Researcher: An aromatic ring marks this site: a phenylalanine of the target, a four helix bundle protein, lies against both helices of a 68-residue minibinder.

Target: MQIDLKLPPETFVIIAATLQPVYNTNPITRKEKSMFSIALDITNKMDSKTGFLKKQSTLFDSKKKLKITFKHHEADMLEIILLDQIKYVEDKYIRLQIQNTIDLLNQKLA

Starting binder: SSLFGFRDERFPGYWQAILEAAERLIEFIIRKFTGEDPEFDEAKFNRLWDEFDAAQEALREAREAAQQ

A model of the two together, with the target as the first chain:
């Protein structure tokens, strides 16, 4: 089961930055390790996309949204992580982009 | 309570630095690519991206040092 999102290029940077604490997480329980594994897969995918965008910087000027695809359980985990992290983000523009992504995920997972 | 302890209290400043570098890069992107600044300053774009990369590397290095 696939979930396709179309996101502005700058939103990929925002999500990747928001997810960086995943690399610094030390899961202890079996449940935590399982959830962390999914979170790590998501984070690696977002980092790969931002690396691509750095090399293709004209995509920021294109006014086009870019597609990213998640398995259903990855999209579900991404929504959970963003809901948790958004409360620590102070910048209004960054918060809005995270909230828009949460809303899109919720719509696609309905 | 969160099921994810994604924020390690040992490294909170590193995450804030990453977010701050992202904010500066995104502000530049929005202003430049929405046409508010007619000249694309590629050197500034690359510098802001390098600062974002450096902030991410600093977190990775701090994590590796803590594991030793």
């Amino acid at each position: 089961m696939q979930i396709d999102l179309k996101l502005p290029p700058e939103t990929f940077v925002i999500i990747a930055a928001t997810l960086q604490p995943v690399y610094n997480t030390n899961p202890i329980t079996r449940k935590e390790k399982s959830m962390f594994s999914i979170a790590l897969d998501i984070t690696n995918k977002m980092d790969s996309k931002t690396g691509f965008l750095k090399k293709q910087s004209t995509l920021f000027d294109s006014k086009k949204k870019l597609k990213i695809t998640f398995k259903h359980h990855e999209a579900d985990m991404l929504e959970i992580i963003l809901l948790d992290q958004i409360k620590y983000v102070e910048d209004k523009y960054i918060r809005l982009q995270i909230q828009n992504t949460i809303d899109l995920l919720n719509q696609k997972l309905a | 309570s969160s099921l994810f302890g994604f924020r390690d209290e040992r490294f909170p400043g590193y995450w804030q630095a990453i977010l701050e570098a992202a904010e500066r890069l995104i502000e530049f992107i929005i202003r430049k690519f929405t046409g508010e600044d007619p000249e694309f300053d590629e050197a500034k774009f690359n510098r802001l991206w390098d600062e974002f990369d450096a902030a991410q590397e600093a977190l990775r290095e701090a994590r590796e040092a803590a594991q030793q």

Modeller: Every structure and outcome here is a computed estimate, not a measurement. Each design is compared with its parent, the best so far.

Researcher: Binder F4 touches target M35 and M77, F33 touches target F60 and D61, and F45 target S57 and F60. Is F4->R + F33->Y + F45->R tolerated?

Modeller: Yes, predicted affinity is about unchanged, so the parent stays. Of those contacts only S57 remains, while binder L3 gains target I80, perhaps compensating.

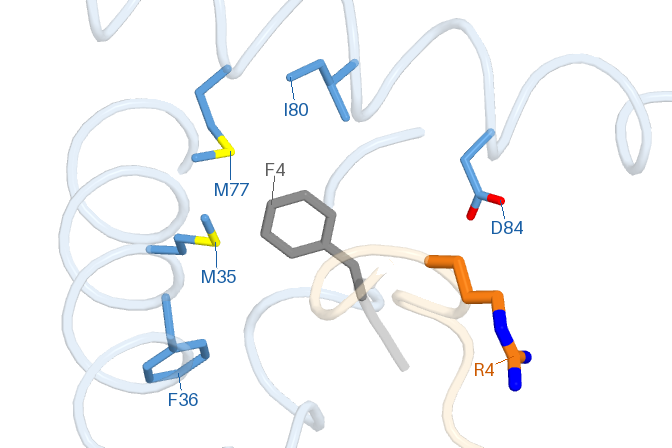
F4->R near target M35 and M77, with the old side chain gray, the new orange and target residues blue. Here and below, any dashes link polar atoms that lie close in one sampled model; only those that persist from model to model count as bonds in the text.

Researcher: Binder L3 grazes target E32 and M35, E23 faces like-charged target D91, and R63 meets target Y23 and N24. True or false: L3->F + E23->F + R63->K costs binding.

Modeller: False; predicted binding holds, without improving. F3 reaches target M35 and I80, F23 meets target D91 and I94, and K63 preserves arginine's contacts.

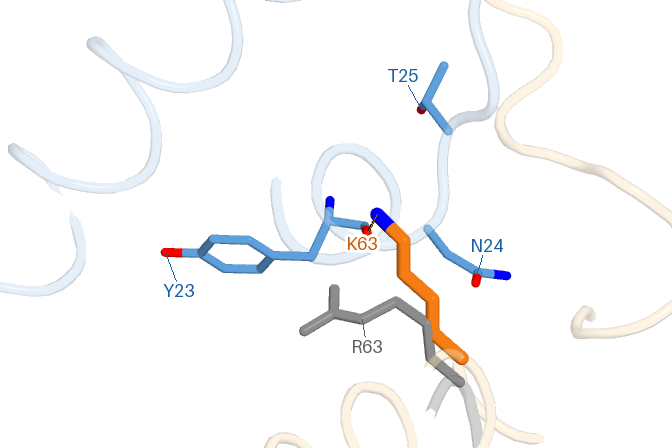
R63->K beside target Y23 and N24.

Researcher: Binder D53, in helix 2, forms a salt bridge with target K54. Is D53->P stronger or weaker?

Modeller: Weaker in prediction, with no reliable placement. Proline removes the charge and probably distorts the helix.

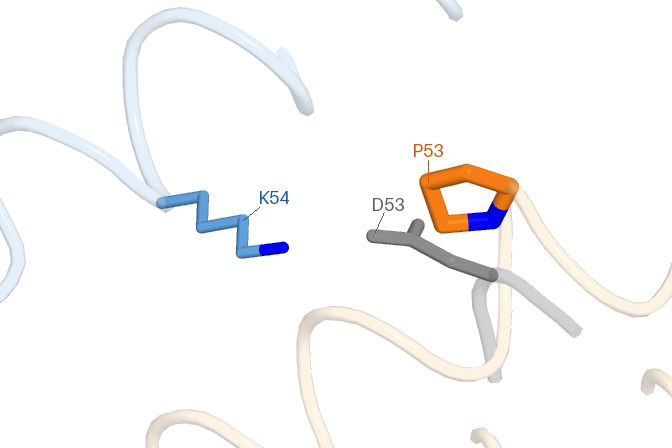
D53->P laid onto the parent's pose, beside target K54.

Researcher: Binder I26, in helix 1, rests against target E10, V13 and Y93. Is I26->W tolerated?

Modeller: No, predicted affinity falls, and the binding arrangement becomes uncertain. Tryptophan is probably too bulky here.

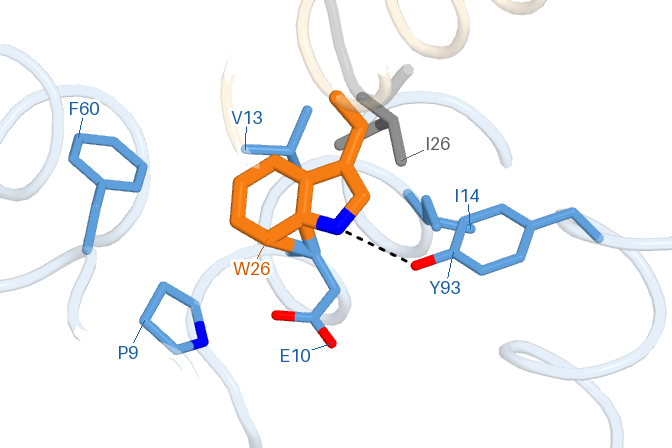
I26->W among target E10, V13, I14 and Y93.

Researcher: Binder T34 has no steady partner, F45 touches target S57 and F60, and W49 target V13, T50, K54 and F60. True or false: T34->W + F45->L + W49->Q costs binding.

Modeller: True, modelled binding drops, and no convincing complex emerges. Lost aromatic packing may matter, but the substitutions cannot be separated.

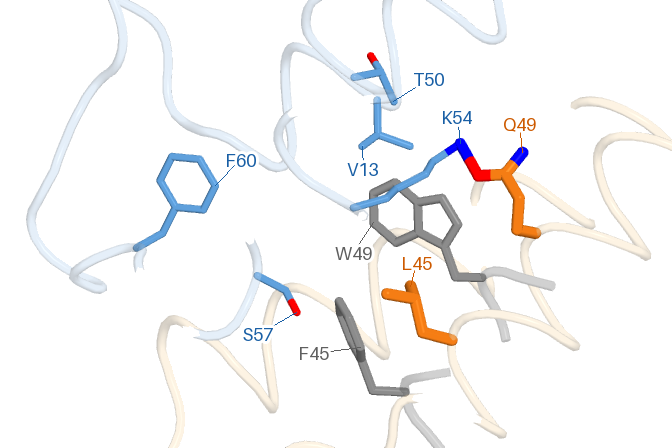
W49->Q and F45->L near target T50, K54 and F60.

Researcher: Binder F33, in helix 1, lies against target F60 and D61. Is F33->R stronger or weaker?

Modeller: Much stronger in prediction, and it becomes the parent. R33 keeps those neighbours, forms a salt bridge with target E10 and hydrogen-bonds to target L59's backbone. This acidic edge may prefer a polar, nonaromatic side chain.

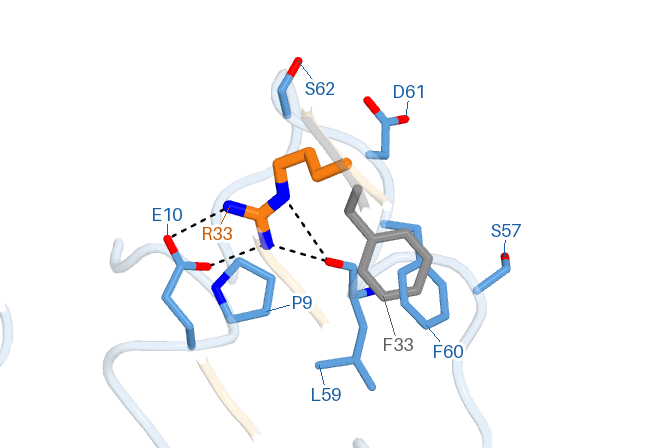
F33->R beside target E10, L59, F60 and D61.

Researcher: Binder I26 now touches target E10, V13, I14 and Y93. Is I26->A tolerated?

Modeller: Yes, predicted affinity even improves greatly, so it carries forward. A26 keeps all but V13, while binder L19 gains target I94 and binder I29 gains target E10. A small residue probably lets helix 1 settle closer.

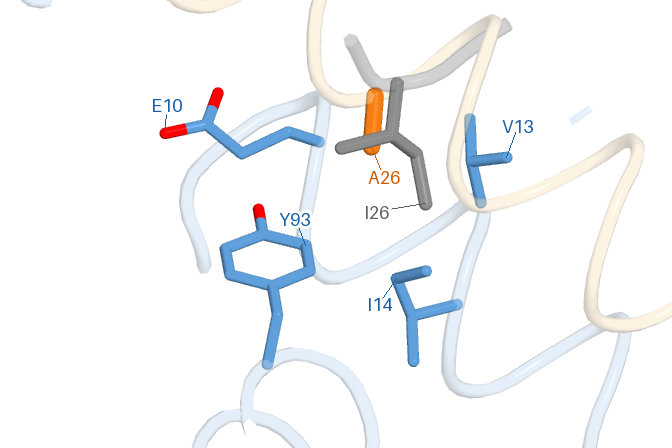
I26->A among target E10, V13, I14 and Y93.

Researcher: Binder P12 lacks a steady contact, K32 touches target F60, and R63 hydrogen-bonds to target Y23 and N24. True or false: P12->D + K32->Y + R63->F costs binding.

Modeller: False; it gains predicted binding and becomes the parent. D12 stays free, Y32 lies on target F60, F63 on target N24 and N26, and binder Q67 hydrogen-bonds to that N26. Broader aromatic packing may help, though neither ring is isolated.

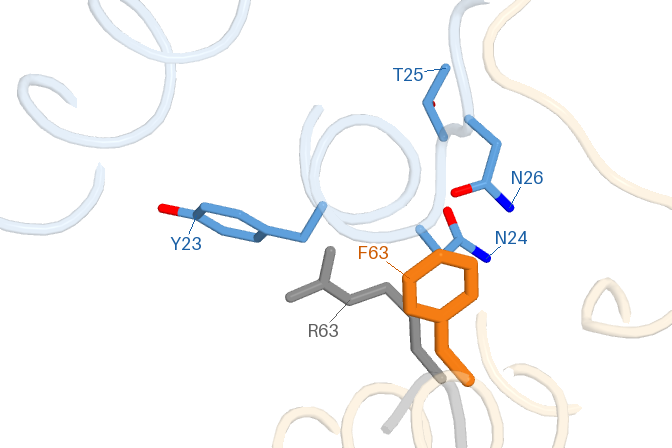
R63->F beside target Y23, N24 and N26.

Researcher: Binder R33 pairs with target E10 and touches target P9, F60 and S62. Is R33->S stronger or weaker?

Modeller: Neither; predicted binding is comparable, and R33 stays. Serine only brushes target F60 and K63, so the earlier gain may owe more to removing phenylalanine than to the salt bridge.

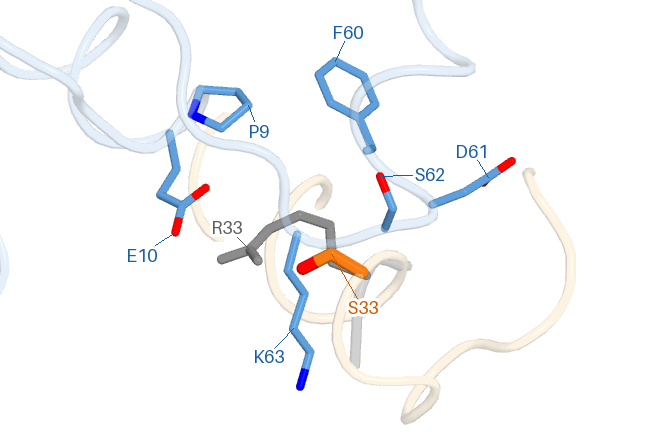
R33->S near target E10, F60 and S62.

Researcher: Binder W49, in helix 2, covers target V13, T50, L53 and K54. Is W49->F tolerated?

Modeller: Yes, with similar predicted affinity, so W49 stays. F49 retains target T50 and K54, suggesting a smaller ring suffices.

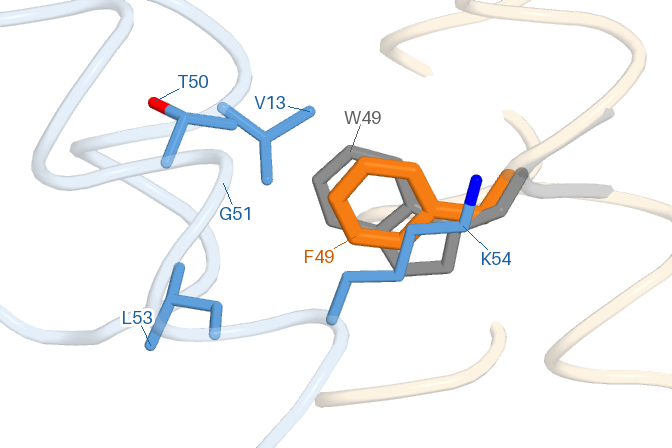
W49->F near target V13, T50 and K54.

Researcher: Binder loop residue F6 touches target P21, V22, T25, A39 and I81; R7 touches target Y88, and I30 target E10 and Y93. True or false: F6->L + R7->H + I30->R costs binding.

Modeller: False; computed binding improves, and all three carry forward. L6 fits against target P21, V22, I81 and Q85, H7 keeps Y88, and R30 keeps E10. Binder L3 gains target I81 and D84, so the loop may sit better, but no single substitution earns the credit.

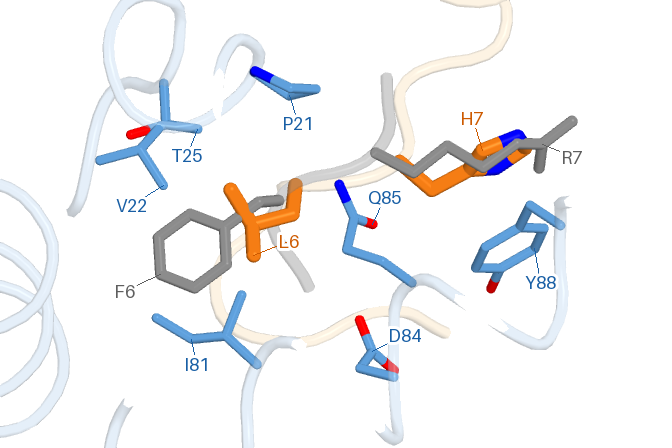
F6->L and R7->H near target P21, I81 and Y88.

Researcher: Binder F45 now leans on target K54 and F60. Is F45->D stronger or weaker?

Modeller: Neither, as modelled, so the parent stands. Aspartate scarcely reaches target S57, suggesting this ring contributes little.

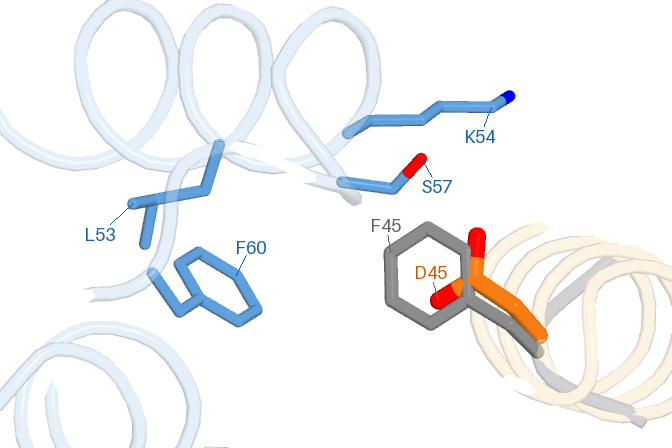
F45->D near target K54, S57 and F60.

Researcher: Binder S1 skims target Y88, L6 sits on target P21, V22, I81 and Q85, and F45 on target K54 and F60. Is S1->Y + L6->H + F45->L tolerated?

Modeller: No, expected affinity declines. Y1 meets target P21, H6 moves to target E32 and F36, and L45 keeps F60. Binder L3 loses target M35, I80 and I81, so a displaced loop may be responsible.

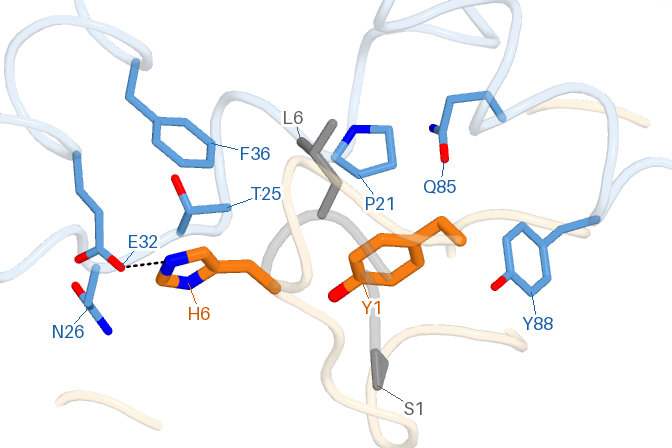
L6->H and S1->Y near target P21, E32 and F36, with the parent laid onto the new pose.

Researcher: Binder L19 touches target A17 and I94, R33 pairs with target E10, and F63 covers target N24 through N26. True or false: L19->K + R33->K + F63->P costs binding.

Modeller: True, and the predicted loss is large. K33 keeps the salt bridge, but K19 trades its packing for a hydrogen bond to target Y88's backbone, and P63 disengages. Charge at a hydrophobic patch and proline in a helix could both hurt.

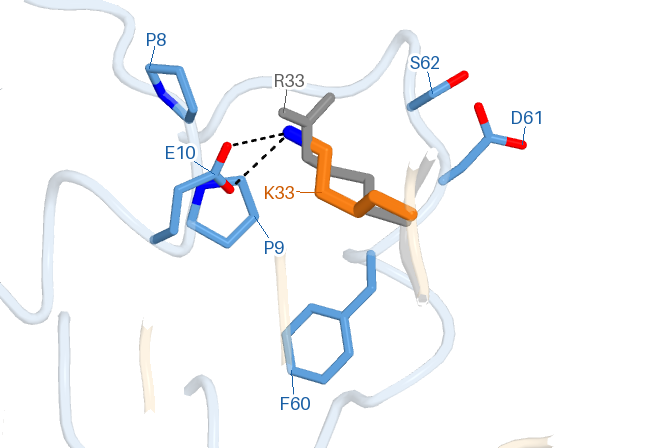
R33->K beside target E10 and F60.

Researcher: Binder E23 touches target I94, W49 target T50, L53 and K54, and F63 target N24 through N26. Is E23->K + W49->F + F63->Y stronger or weaker?

Modeller: Neither in prediction, so the parent remains. K23 forms a salt bridge with target D91 and F49 keeps tryptophan's partners, but Y63 retains only N24. Gains and losses may cancel.

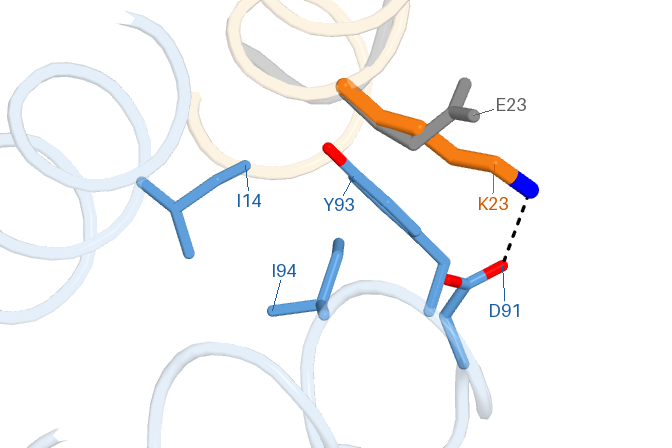
E23->K beside target D91, Y93 and I94.

Researcher: Binder Q56 touches target Q20, with E23 and F63 placed as before. Is E23->R + Q56->N + F63->Y tolerated?

Modeller: Yes, predicted affinity is about level, and the parent is kept. R23 pairs with target D91 and N56 keeps Q20. Binder Q67 loses its hydrogen bond to target N26, possibly offsetting the new charge pair.

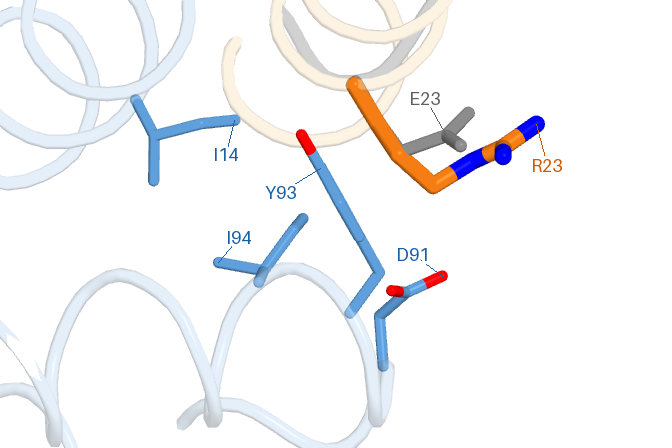
E23->R beside target D91, Y93 and I94.

Researcher: Which design is best overall?

Modeller: The one carrying F6->L + R7->H + P12->D + I26->A + I30->R + K32->Y + F33->R + R63->F. It is predicted to bind far better than the start, with a confidently modelled interface.

Its sequence: SSLFGLHDERFDGYWQAILEAAERLAEFIRRYRTGEDPEFDEAKFNRLWDEFDAAQEALREAFEAAQQ

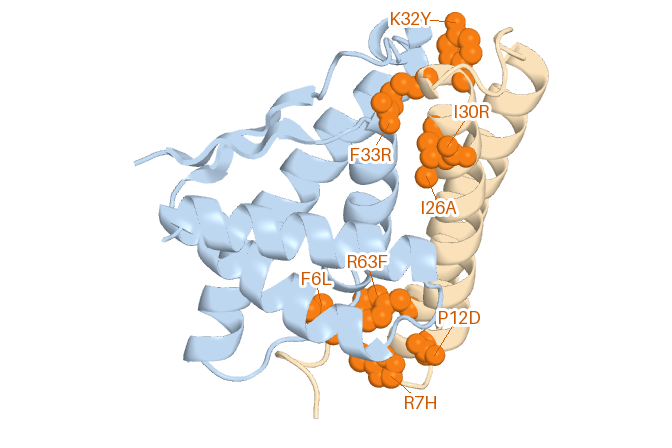
The final complex, with the target pale blue, the binder pale orange and side chains that differ from the start as orange spheres.

Researcher: What does this target want from a binder?

Modeller: The predictions most clearly favor a small residue at binder position 26, against target E10, I14 and Y93, and a polar, nonaromatic one at 33, where arginine and serine fare alike.

They also favor extensive hydrophobic packing, though that evidence comes from contacts and combined substitutions. Binder L3 and L6 meet target I81, binder W15 and L19 surround target A17, and rings at binder 32, 49 and 63 cover target F60, K54 and the N24 loop, respectively. Binder 45 is permissive, and designs pairing binder 23 with target D91 show no net gain.

The predictions disfavor bulk at binder 26 and proline in helix 2 and, less certainly, charge at 19, histidine at 6 and glutamine at 49.